The target was 4-oxalocrotonate tautomerase from Cohaesibacter, possibly one domain of it: MPHMTLKIAQTCSDEKKKAFVDQMTRTMKELFDVPEEQLSIDFLEFTPSDWVDRVYYYDVQPRAGALLKEPGYEIVSA

The starting binder was a 125-residue nanobody: DVQLVESGGGLVQPGGSLRLSCAASGRISDSKAAGWFRQAPGKAREFVVAIIKDYILRDAVSLEGRFTISRDNAKNTVYLQINSLRPEDTAVYYCASSTKDELFGLRSEDFYDYWGQGTLVTVSS

Residues are numbered sequentially along each chain, not by an antibody scheme. The modelled site took in the target's strand residue I8 and loop residues A9 and Q10, a largely helical stretch from T47 to Y57, and the C-terminal segment from G72 to A78, most of it strand. Every structure and outcome here was computed, with no assay behind any of them. Each mutant was built on and compared with the incumbent, the best design so far. At first that was the starting nanobody, which could not be placed on the target with confidence.

The first mutant combined D54->N in CDR2 with D101->Y in CDR3, and was predicted to perform on a par with the incumbent. Removing these two negative charges left the binder without a reliable placement, so there were no contacts to interpret. The starting design stayed.

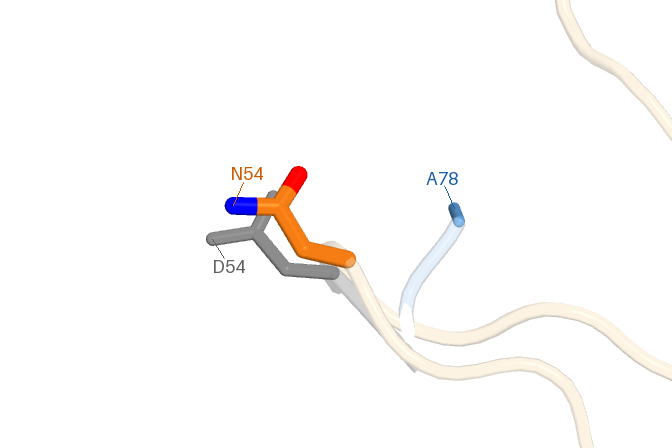
D54->N near target A78, with the old side chain in gray, the new one in orange and target residues in blue. Throughout, dashed lines are the polar contacts of just the one model drawn; the text goes by what most predictions agree on, which may be fewer bonds.

K53->D in CDR2, together with D101->Y, improved predicted binding. A pose emerged in which binder Y101 rested against target P48, a natural pairing of aromatic ring and proline, while binder D53 grazed target S49. Since Y101 had not sufficed in the previous pair, the charge reversal at 53 may have helped, though neither mutation was tested alone. Both were carried forward.

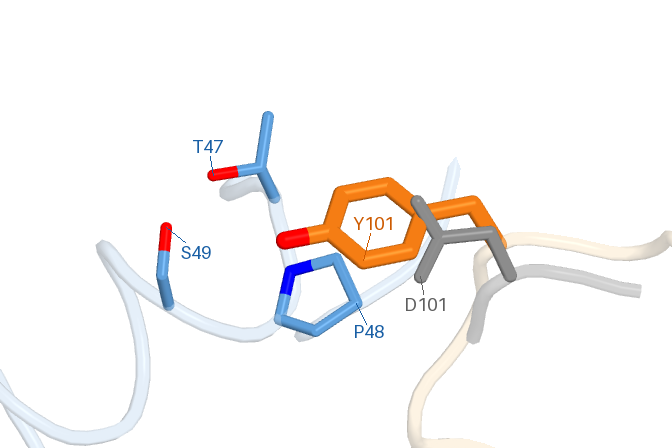
D101->Y beside target T47, P48 and S49.

D54->N, now on its own, gave a mutant expected to bind as well as the incumbent. Aspartate and asparagine made the same backbone-to-backbone hydrogen bond with target A78. A bond between main chains would plausibly be indifferent to swapping an acid for its amide. D54 was retained.

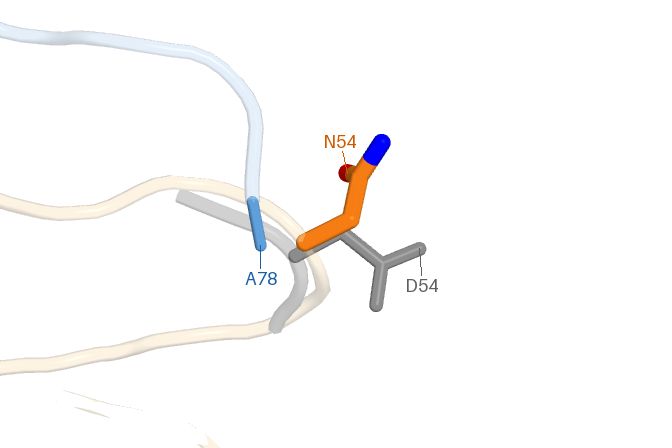
D54->N beside target A78.

F104->P in CDR3 made predicted binding stronger. The phenylalanine had leaned on target Q10, whereas the proline lay against I8, A9 and Q10. Its neighbours gained too: binder Y101 reached target T47, binder E102 met target Q10, and binder L103 formed a main-chain hydrogen bond with target A9. Proline restricts the backbone, and it probably held CDR3 in a shape that fitted this stretch. This mutant became the incumbent.

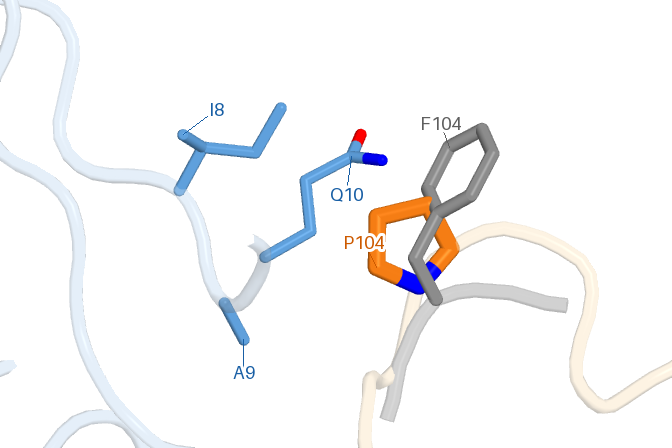
F104->P beside target I8, A9 and Q10.

The computed verdict on Y101->W with R107->Y, both in CDR3, was sharply reduced binding. Binder Y101 had covered target T47 and P48, and binder R107 had only brushed target G72 and Y73. The mutant had no dependable pose. Tryptophan may have been too bulky, or the arginine more useful than it looked, but the pair could not separate those possibilities. Neither was kept.

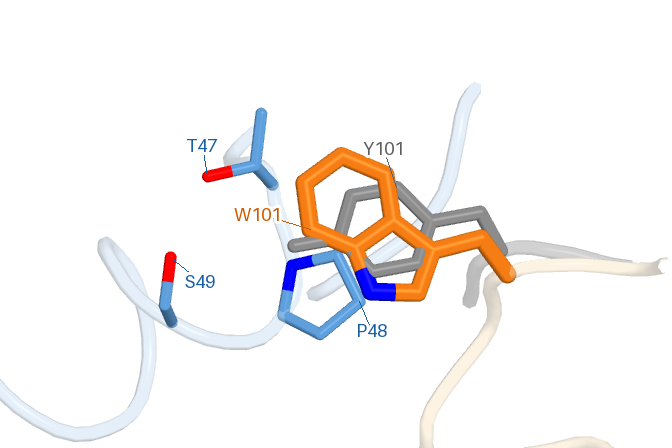
Y101->W beside target T47, P48 and S49.

The mutant carrying Y101->F and L103->R was predicted to perform far worse than the incumbent. Binder L103 had nestled against target A9, P48 and W51, a nonpolar patch that would be an awkward home for a charged arginine. Phenylalanine kept the ring at 101 but dropped its hydroxyl. With no trustworthy pose left, the damage could not be assigned to either mutation, and both were discarded.

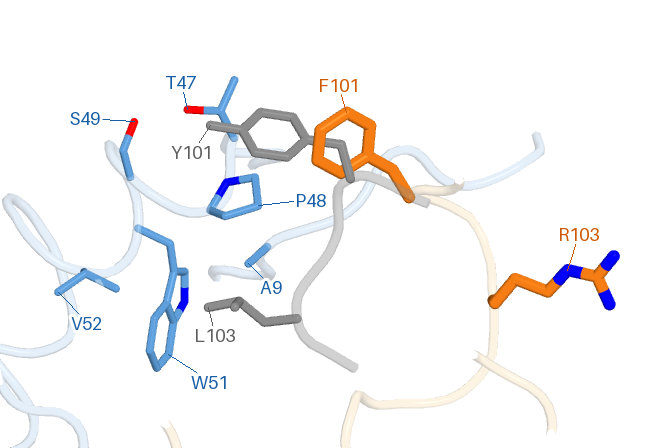
L103->R and Y101->F, laid onto the earlier design's pose, with target A9, T47, P48, S49, W51 and V52.

R58->N in CDR2, paired with Y101->W, severely impaired modelled binding. Binder R58 had lain along target E74 and V76, engaging E74 through both a salt bridge and a backbone hydrogen bond. The short, neutral asparagine could offer neither the same reach nor the charge. Tryptophan at 101 had now accompanied a lost pose twice, but never alone, so the blame remained uncertain. The incumbent stood.

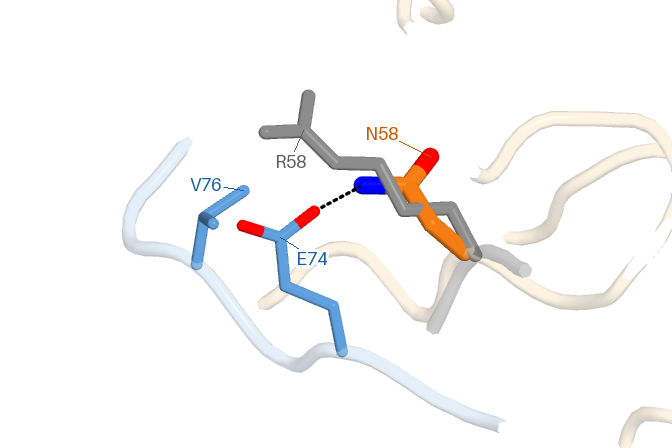
R58->N beside target E74 and V76.

The T99->V mutant was expected to bind much less tightly than the incumbent, and could no longer be placed reliably. Binder T99 had made no consistent contact with the target, so the contacts did not explain this. Valine replaces threonine's hydroxyl with a methyl, and that hydroxyl may have supported CDR3 from within. T99 stayed.

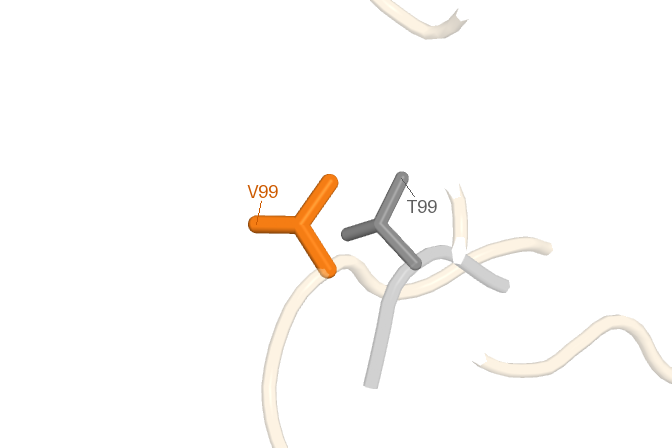
T99->V, with no target residue close enough to be drawn.

L103->N made predicted binding far weaker, and the pose was lost. This mutant isolated the binder leucine that sat against target A9, P48 and W51. Asparagine is close to leucine in size and could in principle make the same backbone bond to A9, so the likely problem was a polar amide on a greasy surface. The leucine was kept.

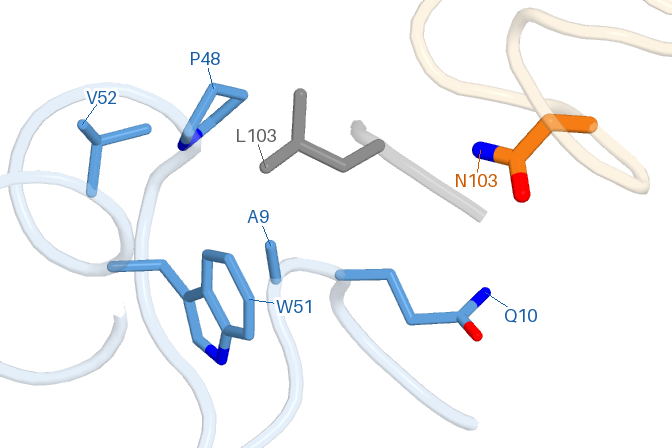
L103->N, laid onto the earlier design's pose, with target A9, Q10, P48, W51 and V52.

For L57->I and R58->K in CDR2, with S108->T in CDR3, the computed verdict was improved binding. Binder I57 kept the leucine's contact with target I75 but gave up Y73. Binder K58 kept the backbone bond to target E74 and the contact with V76, without arginine's salt bridge, which therefore seemed dispensable. Position 108 had no lasting target contact in either form. Elsewhere, binder L63 met target E74 and binder R107 settled against target Y73. Isoleucine's preference for strand geometry may have helped, but no single mutation could be credited. All three entered the incumbent.

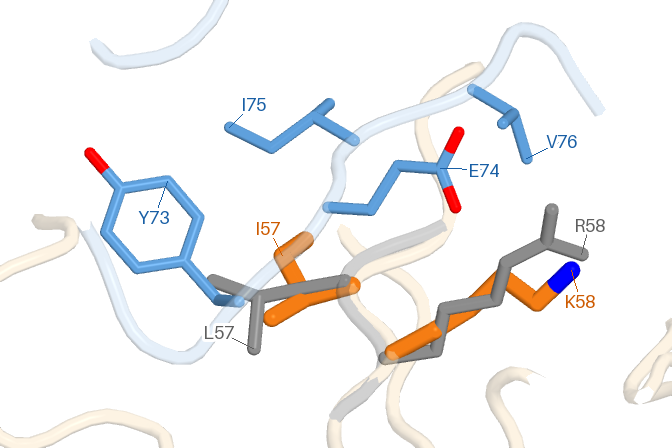
R58->K and L57->I along target Y73, E74, I75 and V76.

Against the target, the Y101->V form was predicted to do worse than the incumbent. Where the binder's tyrosine had rested on target T47 and P48, valine only skimmed A9 and P48. The pose survived, but the smaller side chain apparently could not cover the same surface. Y101 remained.

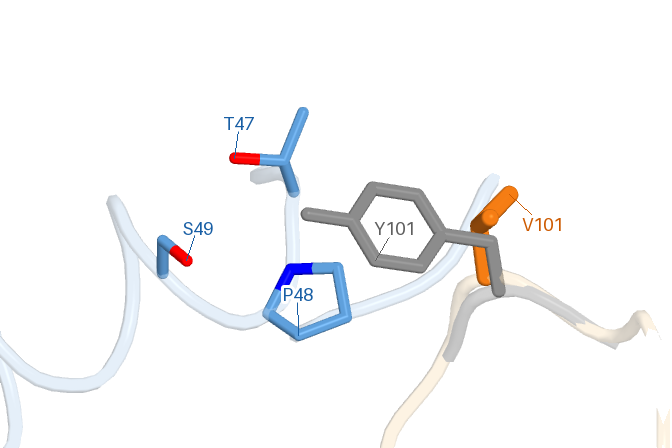
Y101->V beside target T47, P48 and S49.

Y55->G in CDR2 greatly impaired predicted binding and left no credible pose. The binder's tyrosine had spanned two parts of the site, touching target S49 and V52 in the helical stretch and I75 in the strand, while hydrogen bonding to target D53. Glycine removed the ring and hydroxyl and added backbone flexibility, any of which could have contributed. The mutation was rejected.

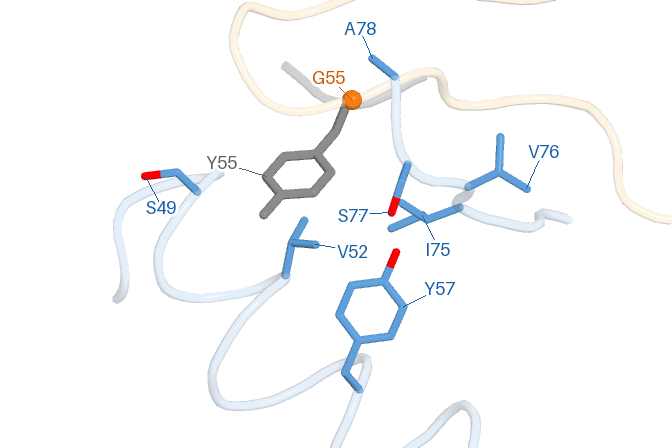
Y55->G among target S49, V52, Y57, I75, V76, S77 and A78.

The I52->L mutant, altered in CDR2, was expected to bind less tightly than the incumbent. Both side chains touched target P48, so the contacts alone did not account for the drop. Isoleucine branches nearer the backbone, which may have suited the local fit better. I52 was retained.

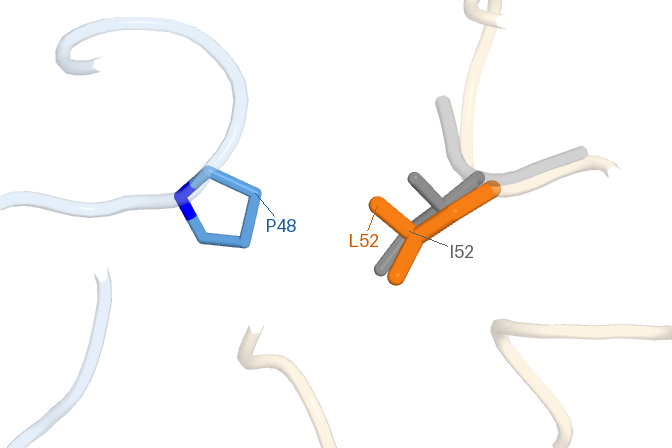
I52->L beside target P48.

L106->I in CDR3 made modelled binding stronger. Neither residue held a persistent contact with the target, leaving the gain without a direct explanation. An effect on the loop's own packing or shape was possible. This mutant became the incumbent.

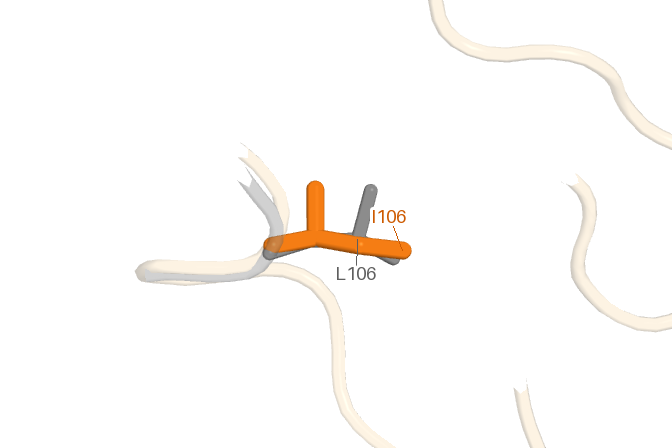
L106->I, with no target residue near enough to be shown.

The predicted verdict on L103->S with P104->A was heavily reduced binding, with no convincing pose. Binder L103 and P104 had together covered target I8, A9, Q10, P48 and W51. Serine offered little nonpolar surface, and alanine lacked proline's constraint. The result agreed with the earlier mutants at both positions, although it could not apportion the loss. Both mutations were dropped.

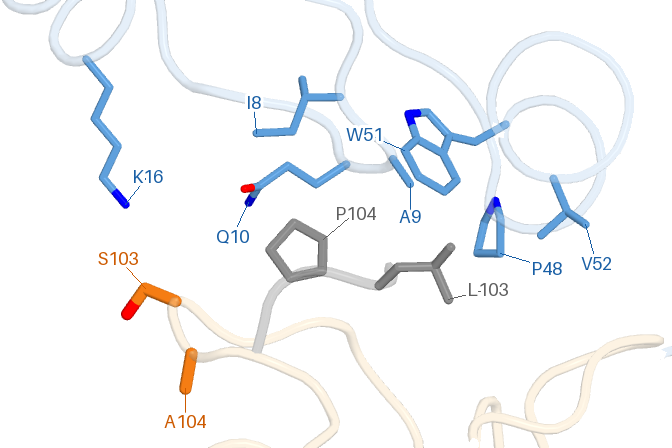
L103->S and P104->A, laid onto the earlier design's pose, with target I8, A9, Q10, P48 and W51 among the residues drawn.

The mutant combining I51->N and D53->E in CDR2 with E102->L in CDR3 was predicted to perform far worse than the incumbent. Binder I51 had made glancing contact with target A78, binder D53 had grazed target P48 and S49, and binder E102 had lain against target Q10. The pose did not survive. Asparagine might have disturbed the binder's own packing, or leucine might have suited the polar Q10 poorly, but neither idea was tested separately. None of the three was kept.

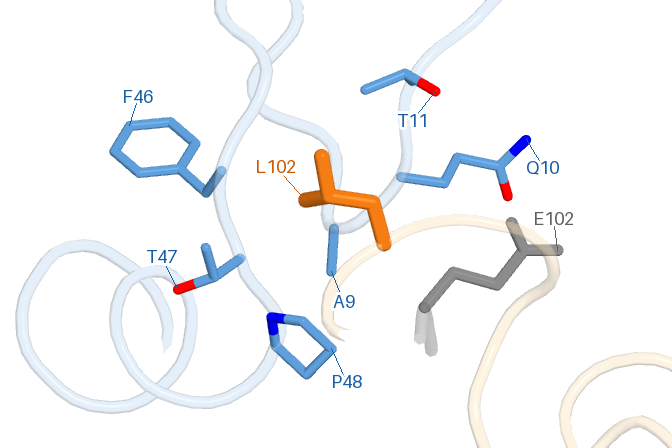
E102->L near target A9, Q10, T11, F46, T47 and P48.

The best design overall carried K53->D, L57->I, R58->K, D101->Y, F104->P, L106->I and S108->T. Its predicted binding was far better than that of the start, and its modelled interface was moderately confident.

Its sequence was: DVQLVESGGGLVQPGGSLRLSCAASGRISDSKAAGWFRQAPGKAREFVVAIIDDYIIKDAVSLEGRFTISRDNAKNTVYLQINSLRPEDTAVYYCASSTKYELPGIRTEDFYDYWGQGTLVTVSS

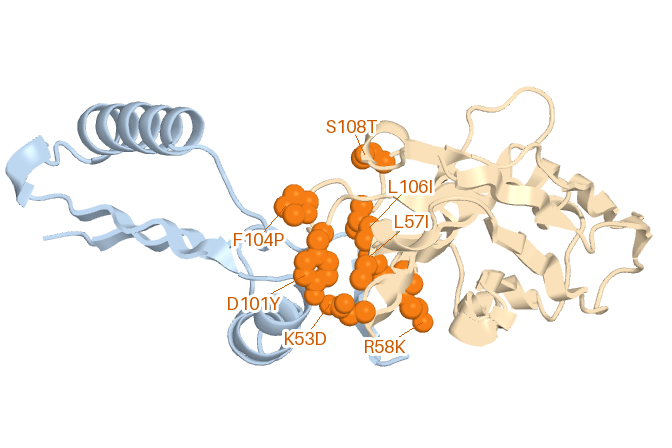
The whole final complex, with the target in pale blue, the binder in pale orange and the side chains that differ from the start as orange spheres.

The predictions favored a binder that held this target in two ways. CDR2 and the adjoining framework ran along the target's C-terminal segment, with backbone hydrogen bonds from binder D54, I56, K58 and A60 to target A78, V76, E74 and G72, respectively. Along that run, the preferred design had tyrosine at 55 bridging helix and strand, nonpolar residues at 56 and 57, and a long basic residue at 58, with no apparent need for a salt bridge. Position 54 accepted aspartate or asparagine.

CDR3 supplied the other hold, with tyrosine at 101 over target T47 and P48, leucine at 103 against target A9, P48 and W51, and proline at 104 along target I8 to Q10. Binder I52 also met target P48, while binder E102 and R107 lay against target Q10 and Y73, respectively.

The predictions argued against polar residues at binder position 103, stripping the side chain at 55, shrinking 101 to valine and swapping I52 for leucine. Tryptophan at 101 was suspect, though only tested alongside other mutations. They also favored threonine over valine at 99 and isoleucine over leucine at 106, so even conservative mutations at positions without steady target contact could not be assumed neutral.